# Binding a probable dUTPase with a pair of helices

An arginine on one of the target's strands stands out in this site, a positive charge among largely nonpolar neighbours. The target is a probable deoxyuridine 5'-triphosphate nucleotidohydrolase (dUTPase), and the binder is a 64-residue minibinder. Nothing here is measured: every structure and every effect on binding is a prediction.

Target sequence: MTALSKKEIKNLILEKELVADYIDLDTQLQPNGFDCTLRKVARISGTAKIDFDNSERVLPEVEEIEFENEWVFLEKGYYRVYLNEVVRIPEDMMALARPRSSLIRAGANVLTAVWDAGYIGRSEVGLVVYNENGIYLKRNARIVQLVFFRLDDRTEGYSGIYSGENL

Starting binder: RHEDREELIELYEEFQAQFQEAFEEFFENPDGGDEEALEKLYEEYEEAWEAFMQALEELRKKRQ

A model of the two together, with the target as the first chain:
Amino acid sequence: MTALSKKEIKNLILEKELVADYIDLDTQLQPNGFDCTLRKVARISGTAKIDFDNSERVLPEVEEIEFENEWVFLEKGYYRVYLNEVVRIPEDMMALARPRSSLIRAGANVLTAVWDAGYIGRSEVGLVVYNENGIYLKRNARIVQLVFFRLDDRTEGYSGIYSGENL
Amino acid sequence: RHEDREELIELYEEFQAQFQEAFEEFFENPDGGDEEALEKLYEEYEEAWEAFMQALEELRKKRQ
């Protein structure tokens, strides 16, 4: 299991659309990852139910926070953020995320699940703002870096409720 | 078999938990806006990420 290099990520983007709907390939492509960009932000407004087998699962309602003059101001709290990029994870790969360094320095962090083999969609990540003064995020700001890993064993493709999400 | 996936996720979750604790402690401090202290928090994050990546490399060597 190895992390993909910049060259490997670029080749998979061009040949297999590993990442699509990016704004600028050269800026977003990093030595060992790909920077994804902010499409929209929401707060959670409804309750949720989480169970063992998803038979009683209820996902919460969200309320979008609109950009004003291309900026959104976020007070201390938890938010759901939506990315511009479509990600297509091959059957022999997976991905993880890390926050952009500027986001950490601004007093915020991202909370992510994993991107499983076979996942296709525009992703959502959690954003936690700890800065008591809040932060401003611009539309299309680079906020999270995906790091891709090639697995030695193939896994069954992703088929959960998030397959094709936000398409 | 999904051993690579499970090992990767376990290591990643350990990295996230360690950093999250440090991150929360830092910003619960009234001085949490100090530029020097923020740089130290970022350095702790980078050290944790590097440790995670090193643990993955060690797992890769075991599978050779």
């Amino acid at each position: 299991m190895t992390a993909l290099s910049k060259k490997e990520i670029k080749n998979l983007i061009l040949e297999k659309e590993l990442v699509a709907d990016y704004i600028d390939l050269d800026t977003q492509l990093q030595p060992n990852g790909f920077d994804c960009t902010l499409r929209k932000v929401a707060r959670i407004s409804g309750t949720a139910k989480i169970d063992f087998d998803n038979s009683e699962r209820v996902l919460p309602e969200v309320e979008e926070i609109e950009f004003e003059n291309e900026w959104v101001f976020l007070e201390k709290g938890y938010y759901r953020v939506y990315l511009n990029e479509v990600v297509r994870i091959p059957e022999d790969m997976m991905a993880l995320a890390r926050p952009r360094s500027s986001l950490i320095r601004a007093g915020a962090n991202v909370l992510t699940a994993v991107w499983d083999a076979g996942y296709i969609g525009r992703s959502e990540v959690g954003l936690v703002v700890y800065n008591e003064n809040g932060i401003y995020l611009k539309r299309n700001a680079r906020i999270v870096q995906l790091v891709f890993f090639r697995l030695d064993d193939r896994t069954e493709g992703y088929s959960g409720i998030y397959s094709g999400e936000n398409l | 078999r999904h051993e690579d996936r499970e090992e990767l996720i376990e290591l990643y979750e350990e990295f996230q938990a360690q950093f999250q604790e440090a991150f929360e402690e830092f910003f619960e401090n009234p001085d949490g806006g100090d530029e020097e202290a923020l740089e130290k928090l970022y350095e702790e994050y980078e050290e944790a990420w590097e440790a995670f990546m090193q643990a993955l490399e060690e797992l890769r060597k075991k599978r050779q």

The binder's helix 1 runs from the target's Met1, across Met94 and Leu96, to Tyr130. Helix 2 returns past the target's Arg105, Ile104, that prominent Arg98, and Phe149. Each trial makes changes to the running best, initially the starting binder, and is compared with it.

## Helix 1 and the ends of the interface

Q: In trial 1, what is the predicted net effect of p.Phe23Met/p.Met53Ser on binding?

A: No net effect is predicted. In helix 1, Met23 keeps the ring's packing on target Ala108 and Tyr130 but gives up Gly107 and Asn109. In helix 2, the short Ser53 no longer reaches target Phe149. These contacts appear dispensable, and the running best stands.

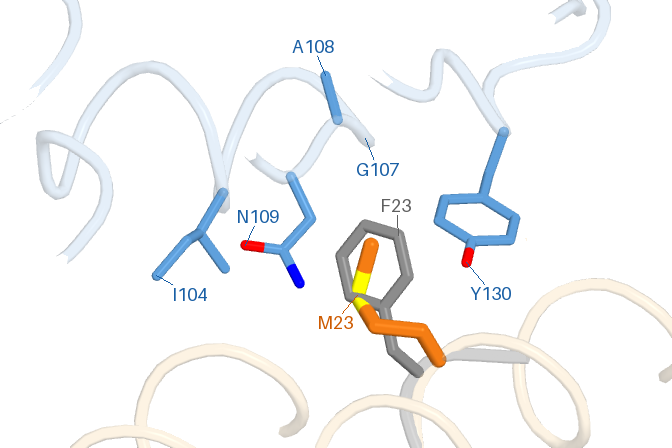
The p.Phe23Met change near target Ala108 and Tyr130, with the old side chain gray, the new one orange and target residues blue. Here and below, any dashes link polar atoms that lie close in one sampled model; the discussion ignores those that don't recur across predictions.

Q: For trial 2, evaluate the effect of p.Leu38Ala/p.Arg60Met on computed affinity.

A: There is no discernible effect in the model. Both positions lie in helix 2. Ala38 rests on target Arg105, which leucine only grazed, and Met60 settles against target Thr2, which arginine only brushed. Neither change is kept.

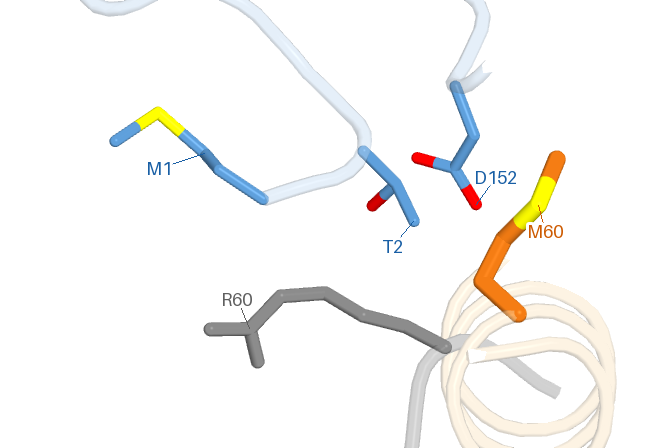
The p.Arg60Met change near target Met1, Thr2 and Asp152.

Q: In trial 3, is p.Asp4Lys/p.Tyr12Leu predicted to improve binding?

A: No, predicted binding is worse, and the binder cannot be placed reliably. Lysine would remove a like-charge pairing with target Asp152, but Asp4 also hydrogen-bonds to that residue's backbone. Tyr12 packs on target Leu96 and hydrogen-bonds to Thr112 and the Ala97 backbone, bonds that a leucine side chain cannot make. Either change could be responsible, and both are dropped.

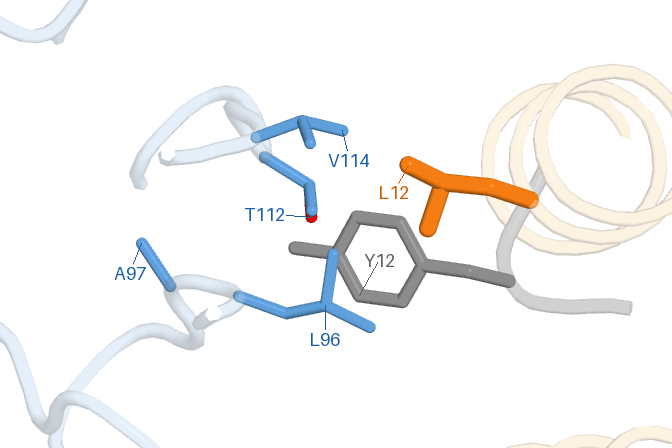
The p.Tyr12Leu change near target Leu96, Ala97 and Thr112.

Q: After p.Phe23Leu/p.Arg60Tyr in trial 4, how well is this binder expected to bind?

A: Probably about as well as before, so the running best stays. Leu23 holds target Asn109 and Tyr130 but leaves Gly107 and Ala108, while Tyr60 lies against target Met1. The binder's Gln20 and Glu24 lose their hydrogen bonds to the target, apparently at little cost.

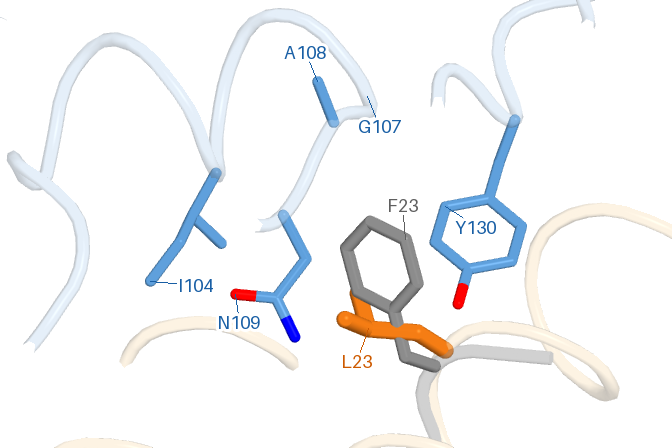
The p.Phe23Leu change near target Gly107, Asn109 and Tyr130.

## Around the target's Arg98 and Ile104

Q: Label trial 5, p.Tyr45Glu, as a predicted gain, loss or neutral result for binding.

A: A predicted gain, and the new running best. In helix 2, Tyr45 hydrogen-bonds to target Arg98 and packs on it, Pro99 and Ile104. Glutamate forms a salt bridge with Arg98 and still touches Ile104. This lone change suggests that matching the arginine's charge is worth more than covering it with a ring.

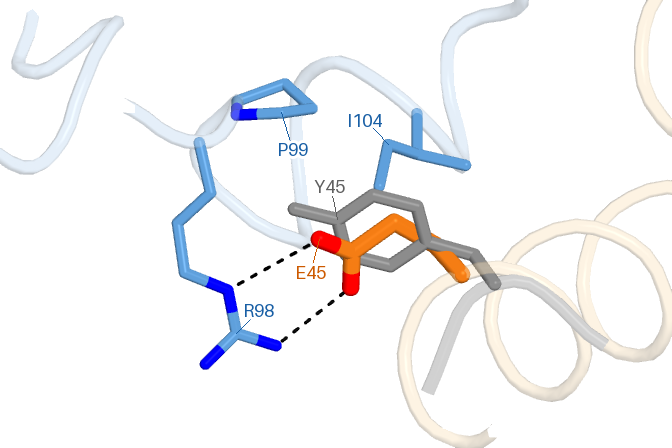
The p.Tyr45Glu change near target Arg98, Pro99 and Ile104.

Q: Suppose trial 6 introduces p.Phe19Ile/p.Leu41Asp. What is expected to happen to binding?

A: It would probably weaken, so the pair is discarded. The binder's Phe19 covers target Ile104 and Asn109, whereas Ile19 only skims Asn109. Leu41 also packs on Ile104, but Asp41 hardly reaches it. Trading nonpolar cover for a nearby charge plausibly suits that isoleucine poorly.

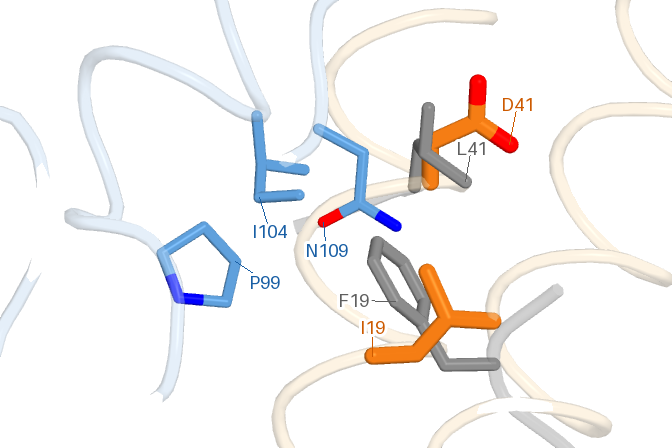
The p.Phe19Ile/p.Leu41Asp changes near target Pro99, Ile104 and Asn109.

Q: In trial 7, what net effect on binding is predicted for p.Tyr42Lys/p.Glu45Leu?

A: A large predicted loss, with no dependable pose. Leu45 cannot make the salt bridge to target Arg98, and Lys42 puts a positive charge where tyrosine lay against target Ser101 and Arg105. Both may contribute, and neither is kept.

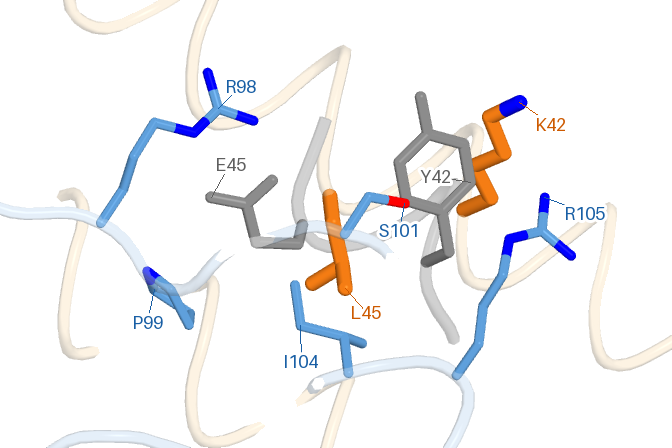
The p.Tyr42Lys/p.Glu45Leu changes near target Arg98, Ser101 and Arg105.

Q: For trial 8, evaluate how p.Glu46Asp/p.Phe52Tyr affects modelled affinity.

A: Modelled affinity falls sharply, and the binder's placement becomes uncertain. Aspartate shortens the binder side chain that pairs with target Arg98, while tyrosine adds a hydroxyl to the ring lying on target Phe149. A polar group may fit badly there, but the pair is untested separately. The running best stands.

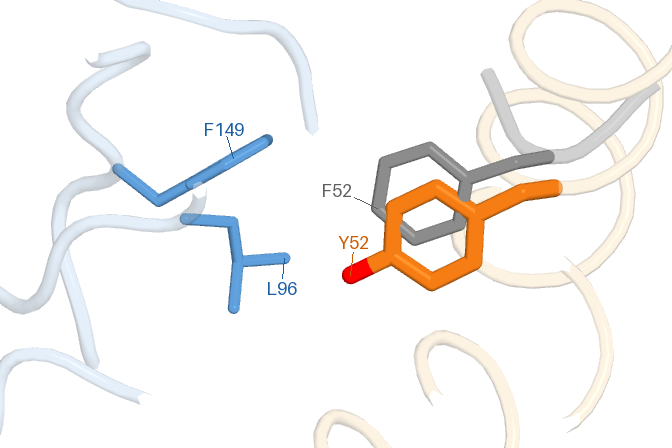
The p.Phe52Tyr change near target Leu96 and Phe149.

Q: In trial 9, does p.Asp4Leu/p.Phe15Val/p.Glu45Arg improve predicted binding?

A: No, it makes predicted binding worse and leaves no trustworthy pose. Asp4 had rested on target Met1, and Phe15 had only grazed target Ala97 and Arg98. Arg45 replaces Arg98's salt-bridge partner with a like charge, a plausible but unproven cause. All are dropped.

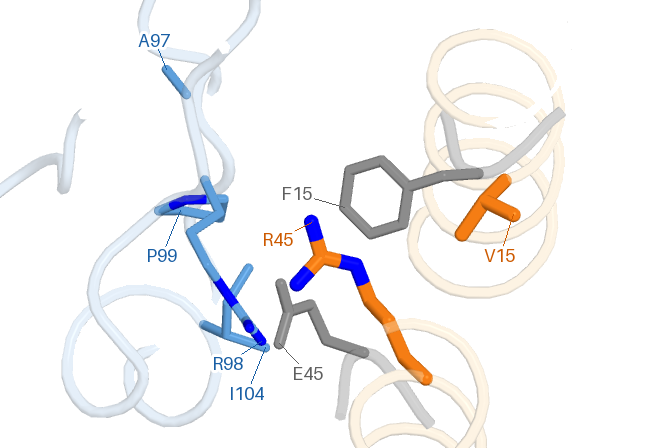
The p.Glu45Arg/p.Phe15Val changes near target Ala97, Arg98 and Ile104.

Q: After p.Glu6Asn/p.Tyr42Asn in trial 10, how well is the binder expected to bind?

A: Probably better than before, and both changes carry forward. Binder position 6 has no lasting target contact either way. Asn42 keeps tyrosine's contacts with target Ser101 and Arg105 and adds Ile104. A compact, uncharged side chain may sit well against this target helix, though Asn6 could also contribute.

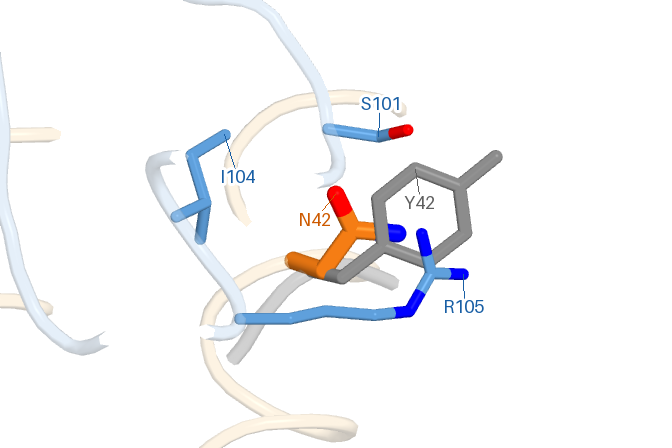
The p.Tyr42Asn change near target Ser101, Ile104 and Arg105.

Q: Is trial 11, p.Phe23Tyr/p.Glu39Ser/p.Asn42Leu, a predicted gain, a loss or neutral for binding?

A: Neutral in the prediction, and not adopted. Tyr23 shifts from the target's Gly107–Asn109 stretch and Tyr130 to Ile104. Ser39 hydrogen-bonds to target Arg105 in place of a salt bridge, and Leu42 keeps Ile104 and Arg105 but loses Ser101. The Arg105 salt bridge seems replaceable in this setting.

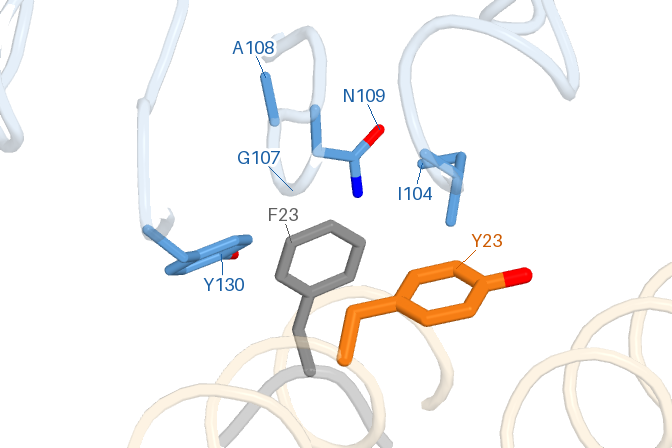
The p.Phe23Tyr change near target Ile104, Asn109 and Tyr130.

Q: Suppose trial 12 brings in p.Arg5Tyr/p.Asn42Phe/p.Phe52Leu. What would happen to modelled binding?

A: It would probably weaken greatly, and no reliable pose emerges. Tyr5 cannot make arginine's salt bridge to target Asp116. Phe42 returns bulk beside target Arg105, and Leu52 removes a ring from target Leu96 and Phe149. The blame cannot be divided, and the running best stays.

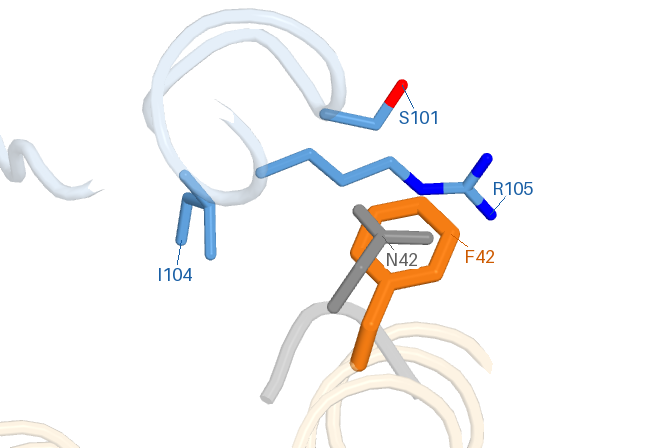
The p.Asn42Phe change near target Ser101, Ile104 and Arg105.

## The target's Tyr130 loop and chain ends

Q: In trial 13, what is the computed net effect of p.Phe15Tyr/p.Phe27Met/p.Gln64Asn on binding?

A: A computed net gain, giving a new running best. Tyr15 remains marginal, now brushing target Pro99 as well as Ala97 and Arg98. Met27 keeps target Tyr130 but leaves Lys76, and the terminal position 64 stays clear of the target. The binder's Phe26 and Leu41 also gather on Tyr130, which may help, but no single change can be credited.

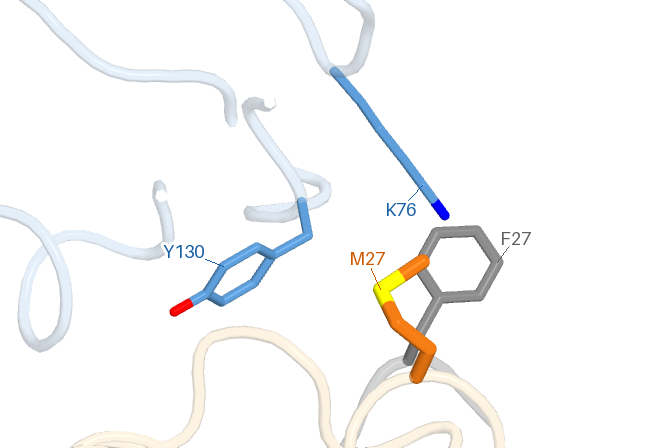
The p.Phe27Met change near target Lys76 and Tyr130.

Q: For trial 14, evaluate the effect of p.Leu38Phe on predicted affinity.

A: Predicted affinity shows no discernible shift. The ring extends beyond target Arg105 to Ala106, Gly107, Tyr130 and Asn131. Meanwhile the binder's Phe19 leaves Ile104 and Met27 leaves Tyr130, perhaps cancelling the benefit. The running best is unchanged.

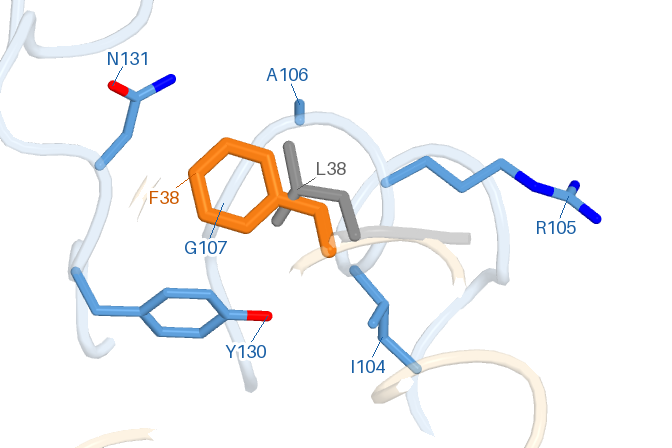
The p.Leu38Phe change near target Arg105, Gly107, Tyr130 and Asn131.

Q: In trial 15, is p.Leu8Phe/p.Phe23Leu/p.Leu56Lys expected to improve binding?

A: No, binding is expected to worsen, so none is kept. Phe8 touches the same target residues as leucine: Met1, Met94, Leu96 and Phe149. Lys56 stays on Met1 and Phe149, adding a hydrogen bond to the Met1 backbone. Leu23, tolerated earlier, adds target Asn109, but the binder's Phe26 and Leu41 leave Tyr130. Extra bulk or charge in the nonpolar patch around Phe149 may be the cost.

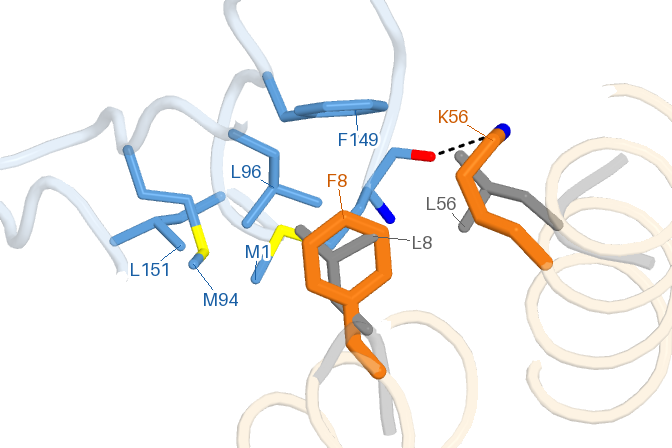
The p.Leu8Phe/p.Leu56Lys changes near target Met1, Met94, Leu96 and Phe149.

Q: After p.Glu3Gln in trial 16, how well is the binder predicted to bind?

A: Probably about as well as before. At the start of helix 1, glutamine reaches target Thr155, where glutamate made no lasting contact. This peripheral touch seems to add little and is not retained.

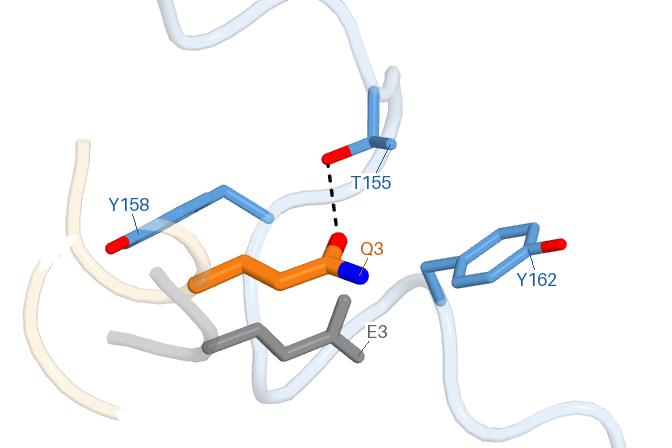
The p.Glu3Gln change near target Thr155, Tyr158 and Tyr162.

Q: Label trial 17, p.Phe19Leu/p.Leu38Phe, as gain, loss or neutral for modelled binding.

A: A modelled gain, and the new running best. Leu19 keeps target Ile104 and Asn109 and adds Pro99. Phe38 trades leucine's contact with target Arg105 for Ala106, Gly107 and Asn131. Because p.Leu38Phe alone was neutral, Leu19 probably matters, by itself or with Phe38. Its shape may fit here better than that of the isoleucine tried earlier.

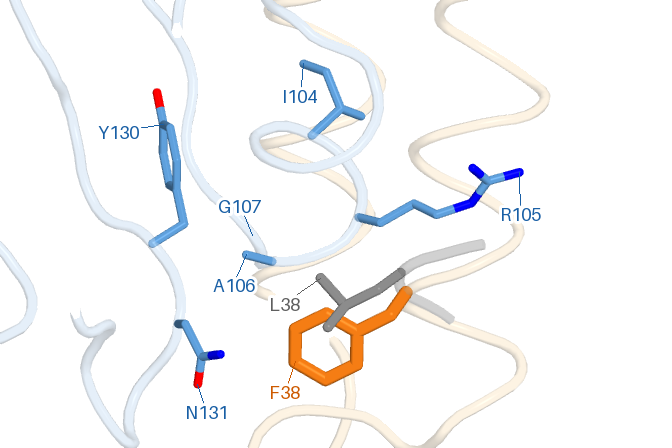
The p.Leu38Phe change near target Ala106, Gly107 and Asn131.

## Along the target's strands

Q: Suppose trial 18 introduces p.Glu46Lys/p.Phe52Leu. What is predicted to happen to binding?

A: Probably little change at all, and the running best stands. Glu46 by now scarcely reaches target Arg98, and Lys46 sits near the like-charged Arg105 without evident penalty. Leu52 leaves target Phe149 and only skims Leu96, where the binder's Trp49 now packs, perhaps compensating. Leu52 alone is therefore an unlikely explanation for trial 12.

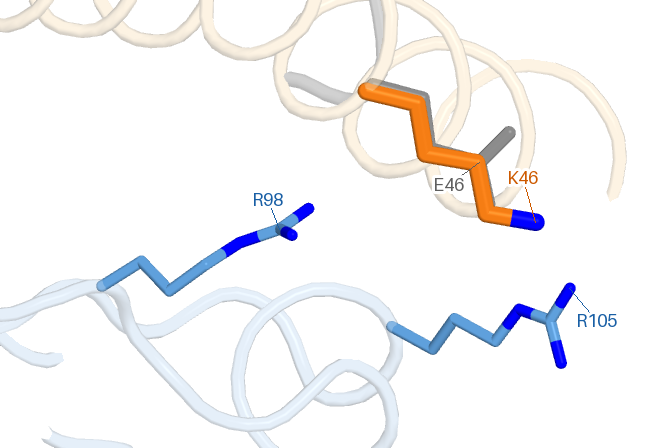
The p.Glu46Lys change near target Arg98 and Arg105.

Q: In trial 19, what net effect on binding is expected from p.Ile9Val?

A: No net effect is expected. The smaller valine in helix 1 keeps target Val114 but loses Met94, a contact that seems expendable. Ile9 stays.

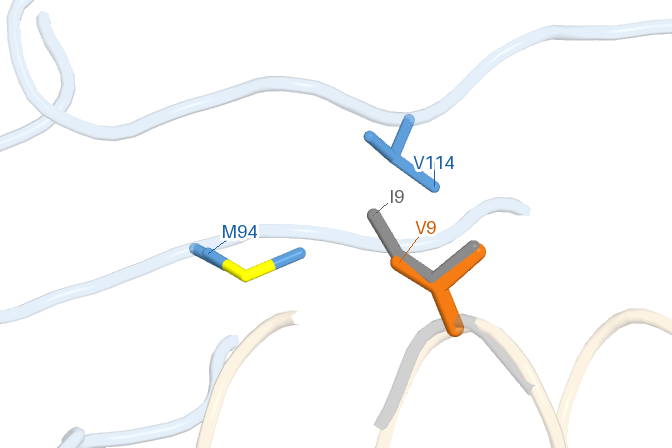
The p.Ile9Val change near target Met94 and Val114.

## The whole interface

The best design overall comes from trial 17 and carries p.Glu6Asn/p.Phe15Tyr/p.Phe19Leu/p.Phe27Met/p.Leu38Phe/p.Tyr42Asn/p.Tyr45Glu/p.Gln64Asn. It is predicted to bind far better than the starting binder, with a confidently modelled interface.

Final binder: RHEDRNELIELYEEYQAQLQEAFEEFMENPDGGDEEAFEKLNEEEEEAWEAFMQALEELRKKRN

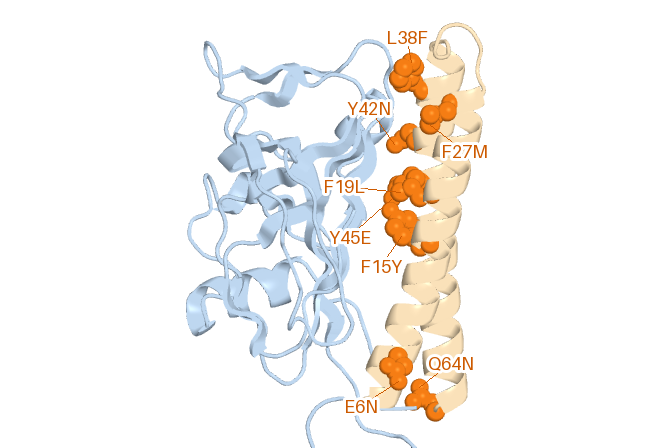
The final complex, with the target pale blue, the binder pale orange and side chains that differ from the start as orange spheres.

The predictions most clearly favor glutamate at binder position 45, facing target Arg98. They also favor leucine at 19 over target Pro99 and Ile104, paired with phenylalanine at 38, and a compact, uncharged residue at 42 beside Arg105. The binder's Phe23, Phe26 and Met27 supply nonpolar cover for target Tyr130, although 23 accepts several substitutes.

Across the strands, the favored design keeps Leu8, Trp49, Phe52 and Leu56 on the patch formed by target Met94, Leu96, Val147 and Phe149. Binder Tyr12 hydrogen-bonds to target Ala97 and Thr112, and Arg5 pairs with target Asp116.

The predictions warn against replacing Arg5, Tyr12 or the acid at 45, against charge at 41, 42 or 56, and against a larger ring or side chain at 52 or 8. Each of these warnings comes from combined changes, so each remains an inference.